Biochemist: How does a binder grip a surface that mixes positively charged arginines and lysines with greasy helices? That is the problem posed by this Methanosarcina protein, a heparan-alpha-glucosaminide N-acetyltransferase catalytic domain-containing protein.

The target sequence, possibly a single domain: MYRAKGRFWEIDFLRGLAVVLMLGYHFLYDLDFFRLAEFELNSGLLSYIGRGAAEMFILVSGAALSISYSRANGAGASSPTSASHSSSTLASFSAISSSSALTTSAFPSKLFRKYLRRGLKLFTLGLVLTAVTRVFLPERYILFGILHFFGVSAILAYPYLRLKEVNLLMALLFFIPGYWLGTRTFGFSTLIWLGFRPEHFQALDYFPVFPWFGMVLLGIYLGNSLYAGGIRQFAVPAFEGSGAVKGFAWLGKHSLFIYFIHQPLFLALLWTAGYLDLNLI

The starting 70-residue minibinder: MDAADILLRFMRLFLDDDDDDDEDGDPEDRRLRRIARRLEDDKDDPGALARAFVDFMDWLFDDDDDDYDR

Co-folded model of the target and the binder:
């Protein structure tokens, strides 16, 4: 008998590294936006670092989502006692058989409700950030940022969480239209969250479903491949004792909160240092 | 519509309608219902509104990627 859970340090580490790089890029972007420094942010090395960090963050988060699903689905989620190990195994086998034939049976409302709630929580945090940025920086407020994206993605990902190679194909269905949409603007604003940008659209943070949900699907594929059954399927170096690894893993574990507060904190820092006048009303 | 009513509406998006008193229900639901009831009991008190907002924000952060840990 072993303990049923544990975090994977490599996932937390990669999330931490990605969030640090994204925050660094966002801070340089703020400095350039407020004319406090000048950086080449739309091309060159900095743009590749920023984009790559965002891609890594979303990819690893998709993998974590698939691991969460595998553990919840395989563990039988309803039984907390260890005395039901044999029953859990039968329930897991029965659930696997049912999920290939039935769609509305055993546990779908509880498990779907978990991801619906997760999605609504993240989206609500995004709405709070929208309200804050709209008050303090109304010309570039966050309408559909990464928190909104993760909220929507948690819900949209549900039918894909058990899939593996199919998710590679489905990812293309988001990448190809998403990159095409990135070259165009539109006369309407009702589908900004999908990637249909209106003319002169500007925001501090923008992560539309096309193409970014493709990265979530790739992450789910990797999670189901490399962490099948919620268990690491490959050997890793024993680096988890390193202080740097522990530091980045801690940042990765708290990445949602860190990402939530970073923009208000950057603006407050610049304001208290005397570089900004903010609209406080 | 005042700020307390807006906050209560957001909290209700997360709640099942079927049982308020289920002691065997989801602990997250029970915690959120408790926050909402405390605000409803004292909607005109700015302190109660501030406390409810802080408690709701804390509730929103409570269920993250830790799910893959159980």
């Amino acid at each position: 008998m072993y303990r049923a859970k544990g975090r994977f340090w490599e996932i937390d580490f990669l999330r931490g590294l990605a969030v640090v790089l994204m925050l660094g890029y966002h801070f340089l972007y703020d400095l350039d936006f407020f004319r406090l420094a000048e950086f080449e942010l739309n091309s060159g090395l900095l743009s590749y670092i920023g984009r790559g960090a965002a891609e890594m963050f979303i990819l690893v988060s998709g993998a974590a989502l698939s691991i969460s699903y595998s553990r919840a689905n395989g563990a039988g989620a309803s039984s907390p006692t260890s005395a039901s190990h044999s029953s859990s195994t039968l329930a897991s086998f029965s659930a696997i058989s049912s999920s290939s034939a039935l769609t509305t049976s055993a546990f779908p409302s509880k498990l779907f409700r978990k991801y619906l709630r997760r999605g609504l929580k993240l989206f609500t945090l995004g709405l709070v950030l929208t309200a804050v940025t709209r008050v303090f920086l109304p010309e570039r407020y966050i309408l559909f940022g990464i928190l909104h994206f993760f909220g929507v993605s948690a819900i949209l990902a549900y039918p894909y969480l058990r899939l593996k190679e199919v998710n590679l194909l489905m990812a293309l269905l988001f990448f190809i239209p998403g990159y095409w949409l990135g070259t165009r603007t539109f006369g309407f604003s009702t589908l900004i969250w999908l990637g249909f940008r209106p003319e002169h659209f500007q925001a501090l943070d923008y992560f539309p479903v096309f193409p970014w949900f493709g990265m979530v699907l790739l992450g789910i594929y990797l999670g189901n491949s490399l962490y099948a059954g919620g268990i690491r399927q490959f050997a890793v170096p024993a680096f988890e004792g390193s202080g740097a690894v522990k530091g980045f893993a801690w940042l990765g574990k708290h990445s949602l909160f860190i990402y939530f507060i970073h923009q208000p904190l950057f603006l407050a820092l610049l304001w208290t240092a005397g570089y900004l006048d903010l609209n406080l009303i | 519509m005042d700020a307390a009513d807006i906050l209560l509406r957001f909290m209700r998006l997360f709640l099942d309608d079927d049982d308020d008193d289920d002691e065997d229900g989801d602990p997250e639901d029970r915690r959120l219902r408790r926050i909402a009831r405390r605000l409803e009991d004292d909607k005109d008190d700015p302190g109660a509104l501030a406390r409810a907002f802080v408690d709701f924000m804390d509730w929103l952060f409570d269920d993250d990627d830790d799910d893959y840990d159980r």

Structural biologist: The structures and binding outcomes here are all computed, not measured. Each round makes substitutions in the working design, the best binder so far, and is judged against it.

Biochemist: If E28Y were made, would predicted binding suffer?

Structural biologist: Yes, severely. Glu28, in the binder's second helix, forms salt bridges with target Arg117 and Lys121. With tyrosine, the binder has no reliable placement, plausibly because a neutral ring cannot replace that charge pairing. Glu28 stays.

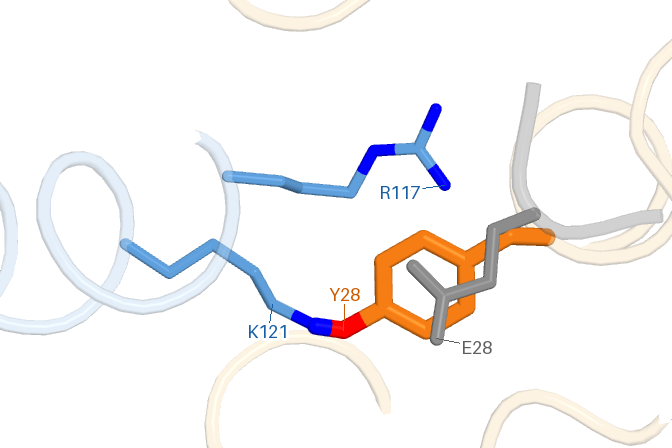
E28Y beside target Arg117 and Lys121, with the old side chain gray, the new one orange and target residues blue. Only one of the repeated predictions is pictured each time, with dashes for its possible hydrogen bonds; a bond that most other predictions lack is treated as absent in the text.

Biochemist: Could F14L, F61V and D63E together give a tighter hold?

Structural biologist: No, the predicted hold is looser. Phe14, in the binder's first helix, rests on target Leu120 and Lys121. In its third helix, Phe61 meets target Leu125, Leu256, Phe257 and Phe260, while Asp63 grazes target Lys121. Afterwards the docking is uncertain. Shrinking two hydrophobic side chains may be responsible, but the three effects cannot be separated. None is kept.

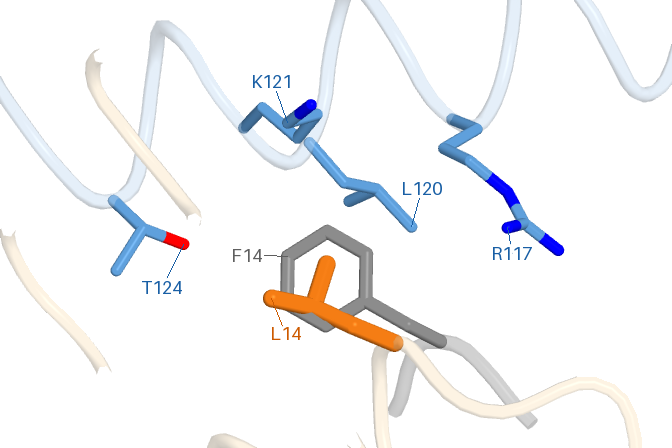
F14L near target Arg117, Leu120, Lys121 and Thr124.

Biochemist: Any binding penalty from D69N?

Structural biologist: None predicted, and no bonus either. Asp69, in the binder's tail, only brushes target Lys5, Gly6, Arg7 and Arg71. Asparagine settles against Arg7 as the binder shifts. The charge seems dispensable, but without a gain Asp69 remains.

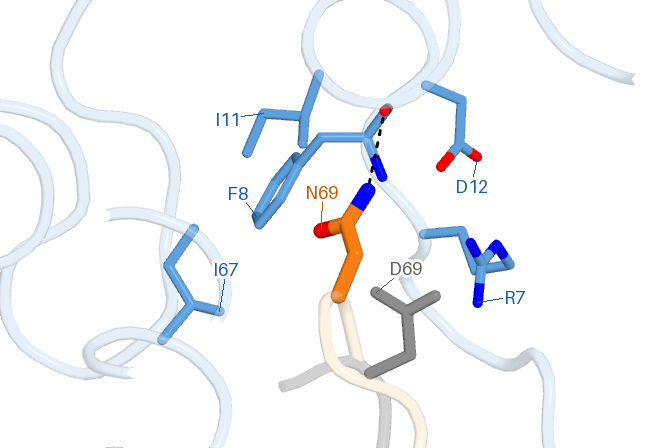
D69N near target Arg7, Phe8, Ile11, Asp12 and Ile67, with the old binder overlaid on the new pose.

Biochemist: Should I expect R70Y to boost binding?

Structural biologist: Yes, a boost is likely. The binder's terminal Arg70 has no stable partner. Tyrosine nestles against target Ser61, Leu65, Leu122, Phe150 and Ala154 and hydrogen-bonds to Ser153. The binder repositions, and its Tyr68 gains a hydrogen bond to the backbone of target Phe8. Burying a ring while removing a positive charge near a basic surface probably helps. R70Y joins the working design.

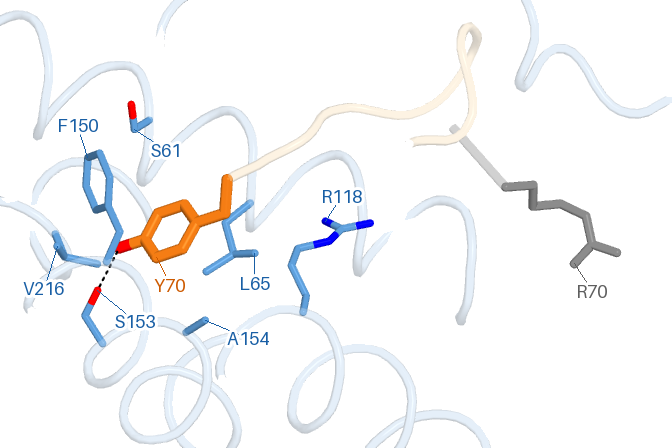
R70Y near target Ser61, Leu65, Arg118, Phe150, Ser153, Ala154 and Val216, with the old binder overlaid on the new pose.

Biochemist: Which direction does binding move with D69W?

Structural biologist: Nowhere; the prediction stays flat. Binder Asp69 now has a salt bridge and a backbone hydrogen bond with target Arg15. Tryptophan gives these up for the patch that binder Tyr70 occupied, and Tyr70 loses target Leu65. One ring apparently just replaces another, so Asp69 stays.

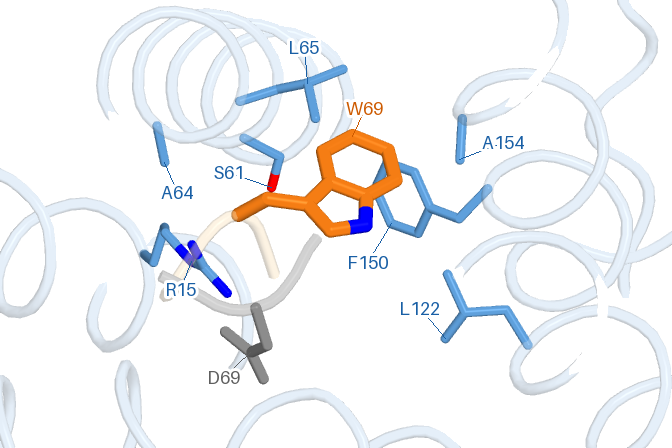
D69W near target Arg15, Ser61, Ala64, Leu65, Leu122, Phe150 and Ala154.

Biochemist: If L60Y were made, would binding suffer?

Structural biologist: Yes, it is predicted to. Leu60, in the binder's third helix, lies against target Lys121, Thr124 and Leu125. Tyrosine adds hydrogen bonds to Thr124 and the backbone of the other two. But binder Phe56 loses target Thr124, and binder Met57 loses target Val128 and Phe260. The bulkier ring may displace its neighbours, and it is dropped.

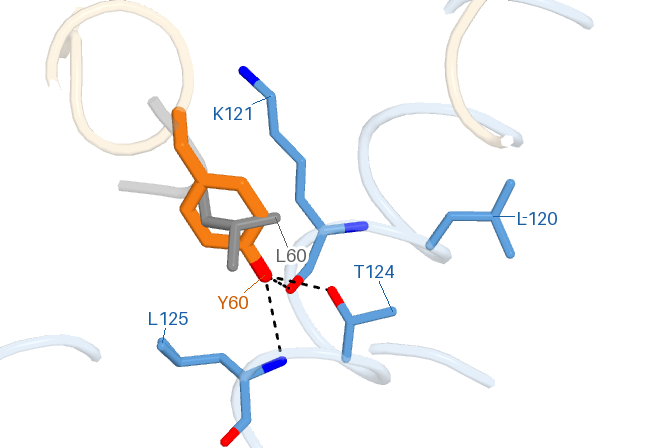
L60Y near target Leu120, Lys121, Thr124 and Leu125.

Biochemist: Could F10Y give the binder a tighter hold?

Structural biologist: Yes, a tighter hold is predicted. Phe10, in the binder's first helix, makes no lasting contact. Tyrosine leans on target Thr124 and hydrogen-bonds to it. The added hydroxyl likely anchors the ring to this polar spot among leucines. The working design takes F10Y.

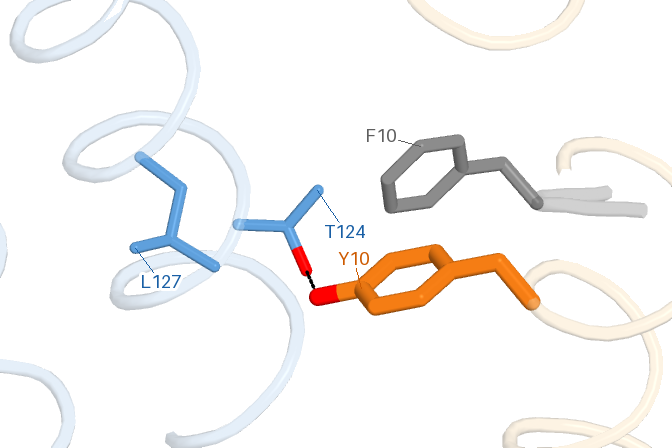
F10Y near target Thr124 and Leu127.

Biochemist: Any binding penalty from L60V?

Structural biologist: Yes, a predicted penalty. Valine keeps target Lys121 and Leu125 but no longer reaches Thr124, and binder Met57 loses target Phe260. The shorter side chain seems to underfill the space in this arrangement, so Leu60 stays.

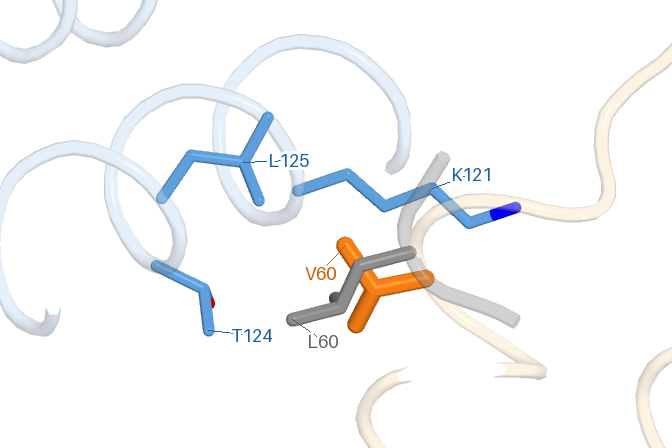
L60V near target Lys121, Thr124 and Leu125.

Biochemist: Should I expect D17P, F61L and D64I together to boost binding?

Structural biologist: Yes, expect a boost. The binder's loop residues Asp17 and Asp64 have no consistent partners. Pro17 only skims target Arg113, and Leu61 retains the phenylalanine's contacts with target Leu125, Phe257 and Phe260. Ile64 reaches target Leu125, Leu256 and Phe257, with a backbone hydrogen bond to Arg118. The binder shifts, and its Asp63 forms a salt bridge with target Lys121. Putting a hydrophobic residue beside that greasy patch is an attractive explanation, but no single substitution can claim the gain. All three are kept.

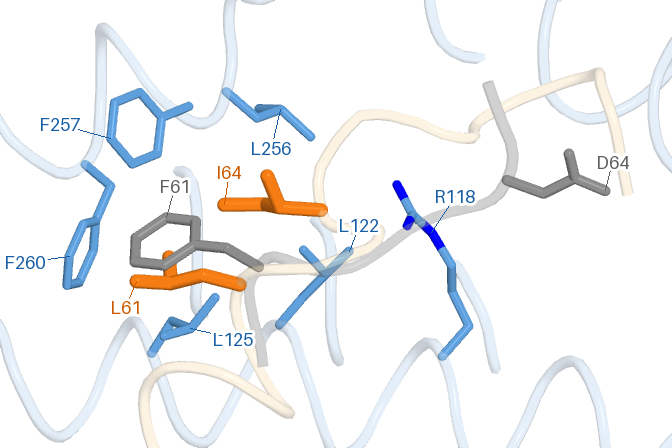
F61L and D64I near target Arg118, Leu122, Leu125, Leu256, Phe257 and Phe260.

Biochemist: Which direction does binding move with F14V?

Structural biologist: Sharply downward in the prediction. Binder Phe14 covers target Leu120 and Lys121 and makes a backbone hydrogen bond to Arg117. Valine hardly reaches Leu120, and binder Glu28 loses its salt bridge to Arg117. A large side chain seems needed, consistent with the earlier setback involving F14L. Phe14 stays.

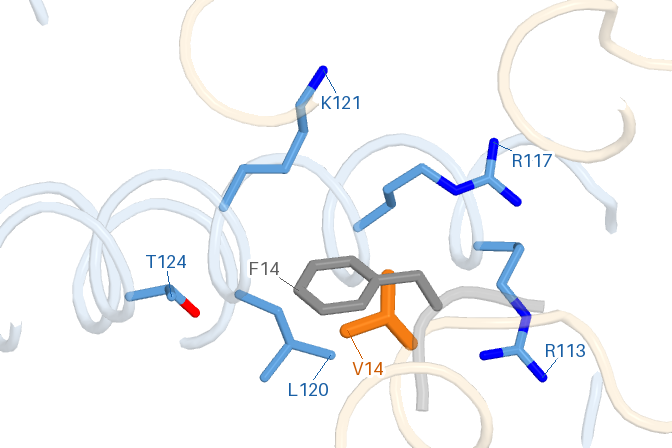
F14V near target Arg113, Arg117, Leu120, Lys121 and Thr124.

Biochemist: If D18L were made, would binding suffer?

Structural biologist: No, it is predicted to hold steady. Neither aspartate nor leucine at this binder loop position engages the target consistently, so added hydrophobicity presumably has nothing to work on. Asp18 remains.

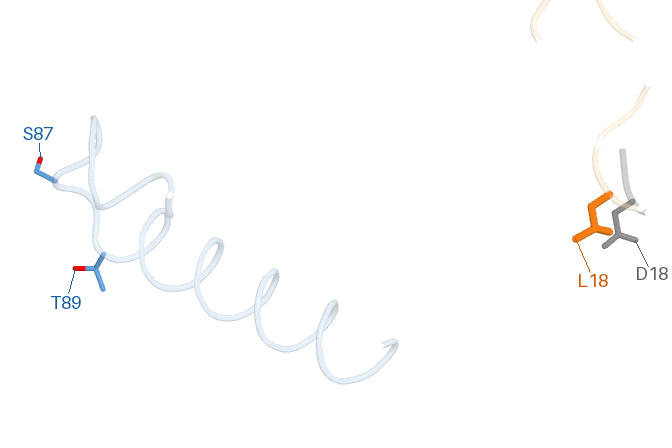
D18L near target Ser87 and Thr89.

Biochemist: Could L60V give the current working design a tighter hold?

Structural biologist: Yes, this time the modelled hold is tighter. Valine again keeps target Lys121 and Leu125 and gives up Thr124, but now binder Phe56 picks up Thr124. Binder Ile64 gains target Lys121 while losing Leu256 and Phe257, and binder Asp16 pairs with target Lys110. Only D17P, F61L and D64I distinguish this attempt from the earlier one, so the repacked surroundings probably suit a smaller residue. L60V is carried forward.

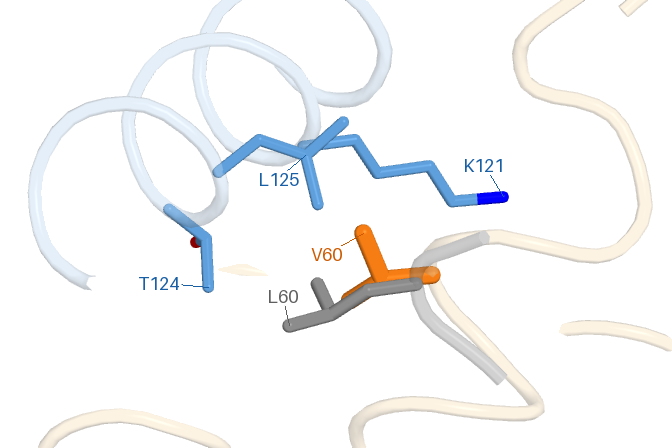
L60V beside target Lys121, Thr124 and Leu125.

Biochemist: Any binding penalty from E28D?

Structural biologist: None predicted, nor any bonus. Binder Glu28 currently pairs with target Lys121, and aspartate pairs with both Lys121 and Arg117. Set beside E28Y, this suggests that charge matters more than length. Glu28 stays.

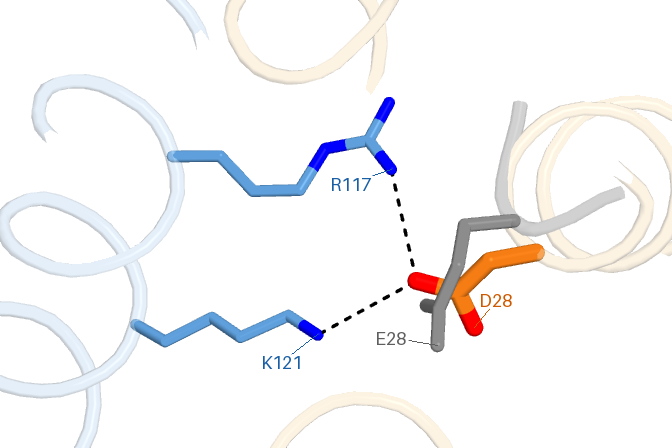
E28D near target Arg117 and Lys121.

Biochemist: Should I expect I64Q to boost binding?

Structural biologist: No, expect a decline. Binder Ile64 sits against target Lys121, Leu122 and Leu125, with its backbone bonded to Arg118. Glutamine makes only glancing contact with Arg118 and Lys121, and binder Asp63 loses its bonds to both. A polar amide seems ill suited to this leucine surface, so Ile64 is retained.

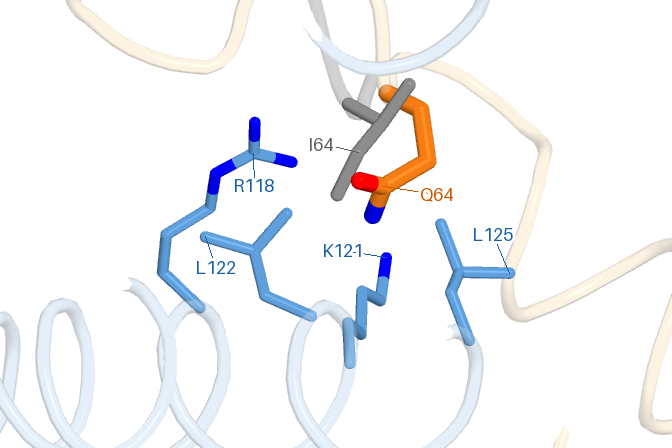
I64Q near target Arg118, Lys121, Leu122 and Leu125.

Biochemist: Which direction does binding move with I6A?

Structural biologist: It stays level in the prediction. Neither residue at this position in the binder's first helix has a lasting target contact. Binder Asp16 and Glu28 lose their salt bridges, and the contacts do not explain why that costs nothing. Ile6 stays.

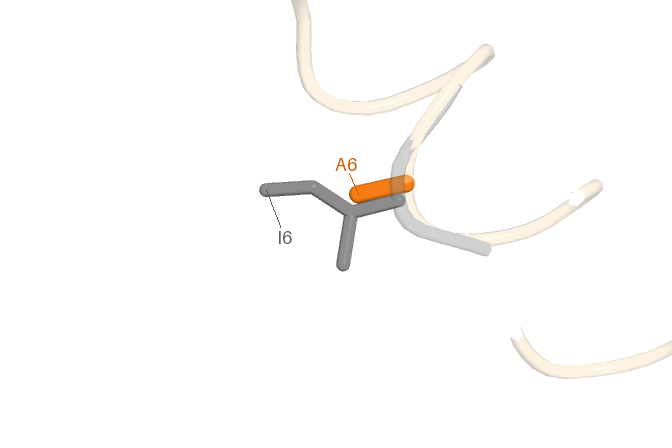
I6A, with no target residue close enough to be drawn.

Biochemist: Which design comes out best overall?

Structural biologist: The one carrying F10Y, D17P, L60V, F61L, D64I and R70Y. Its interface is confidently modelled, and it is predicted to bind far better than the start.

Its sequence: MDAADILLRYMRLFLDPDDDDDEDGDPEDRRLRRIARRLEDDKDDPGALARAFVDFMDWVLDDIDDDYDY

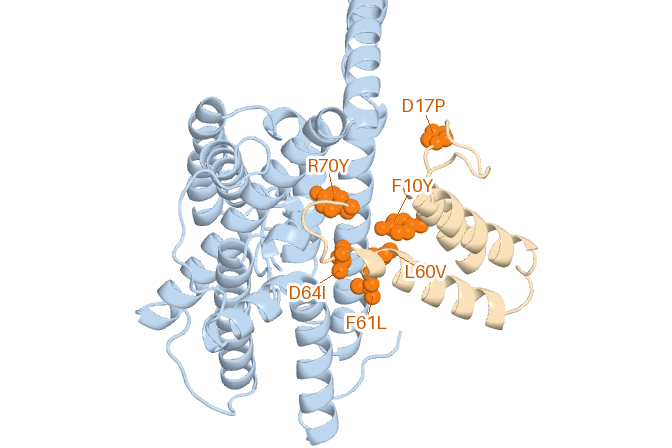
The final complex, with the target pale blue, the binder pale orange and side chains that differ from the start as orange spheres.

Biochemist: So what does this target want from a binder?

Structural biologist: The predictions favor hydrophobic packing bordered by acids. Binder position 14 suits a large ring over target Leu120 and Lys121, and position 10 a tyrosine bonding to target Thr124. Binder Val60, Leu61 and Ile64 surround target Leu125, with valine preferred only alongside the substitutions that include those neighbours. Position 28 suits either acid, joining binder Asp26, Asp29 and Asp63 around target Arg117 and Lys121.

In the tail, the predictions favor tyrosine over arginine at position 70, though its location is less settled: it ends up against target Ser68, Lys114, Tyr115 and Arg118, having left its earlier patch.

They disfavor shrinking binder Phe14, replacing the acid at 28 with a ring, crowding position 60 or making position 64 polar. The substitutions tried at 6, 18 and 69 bring no predicted gain.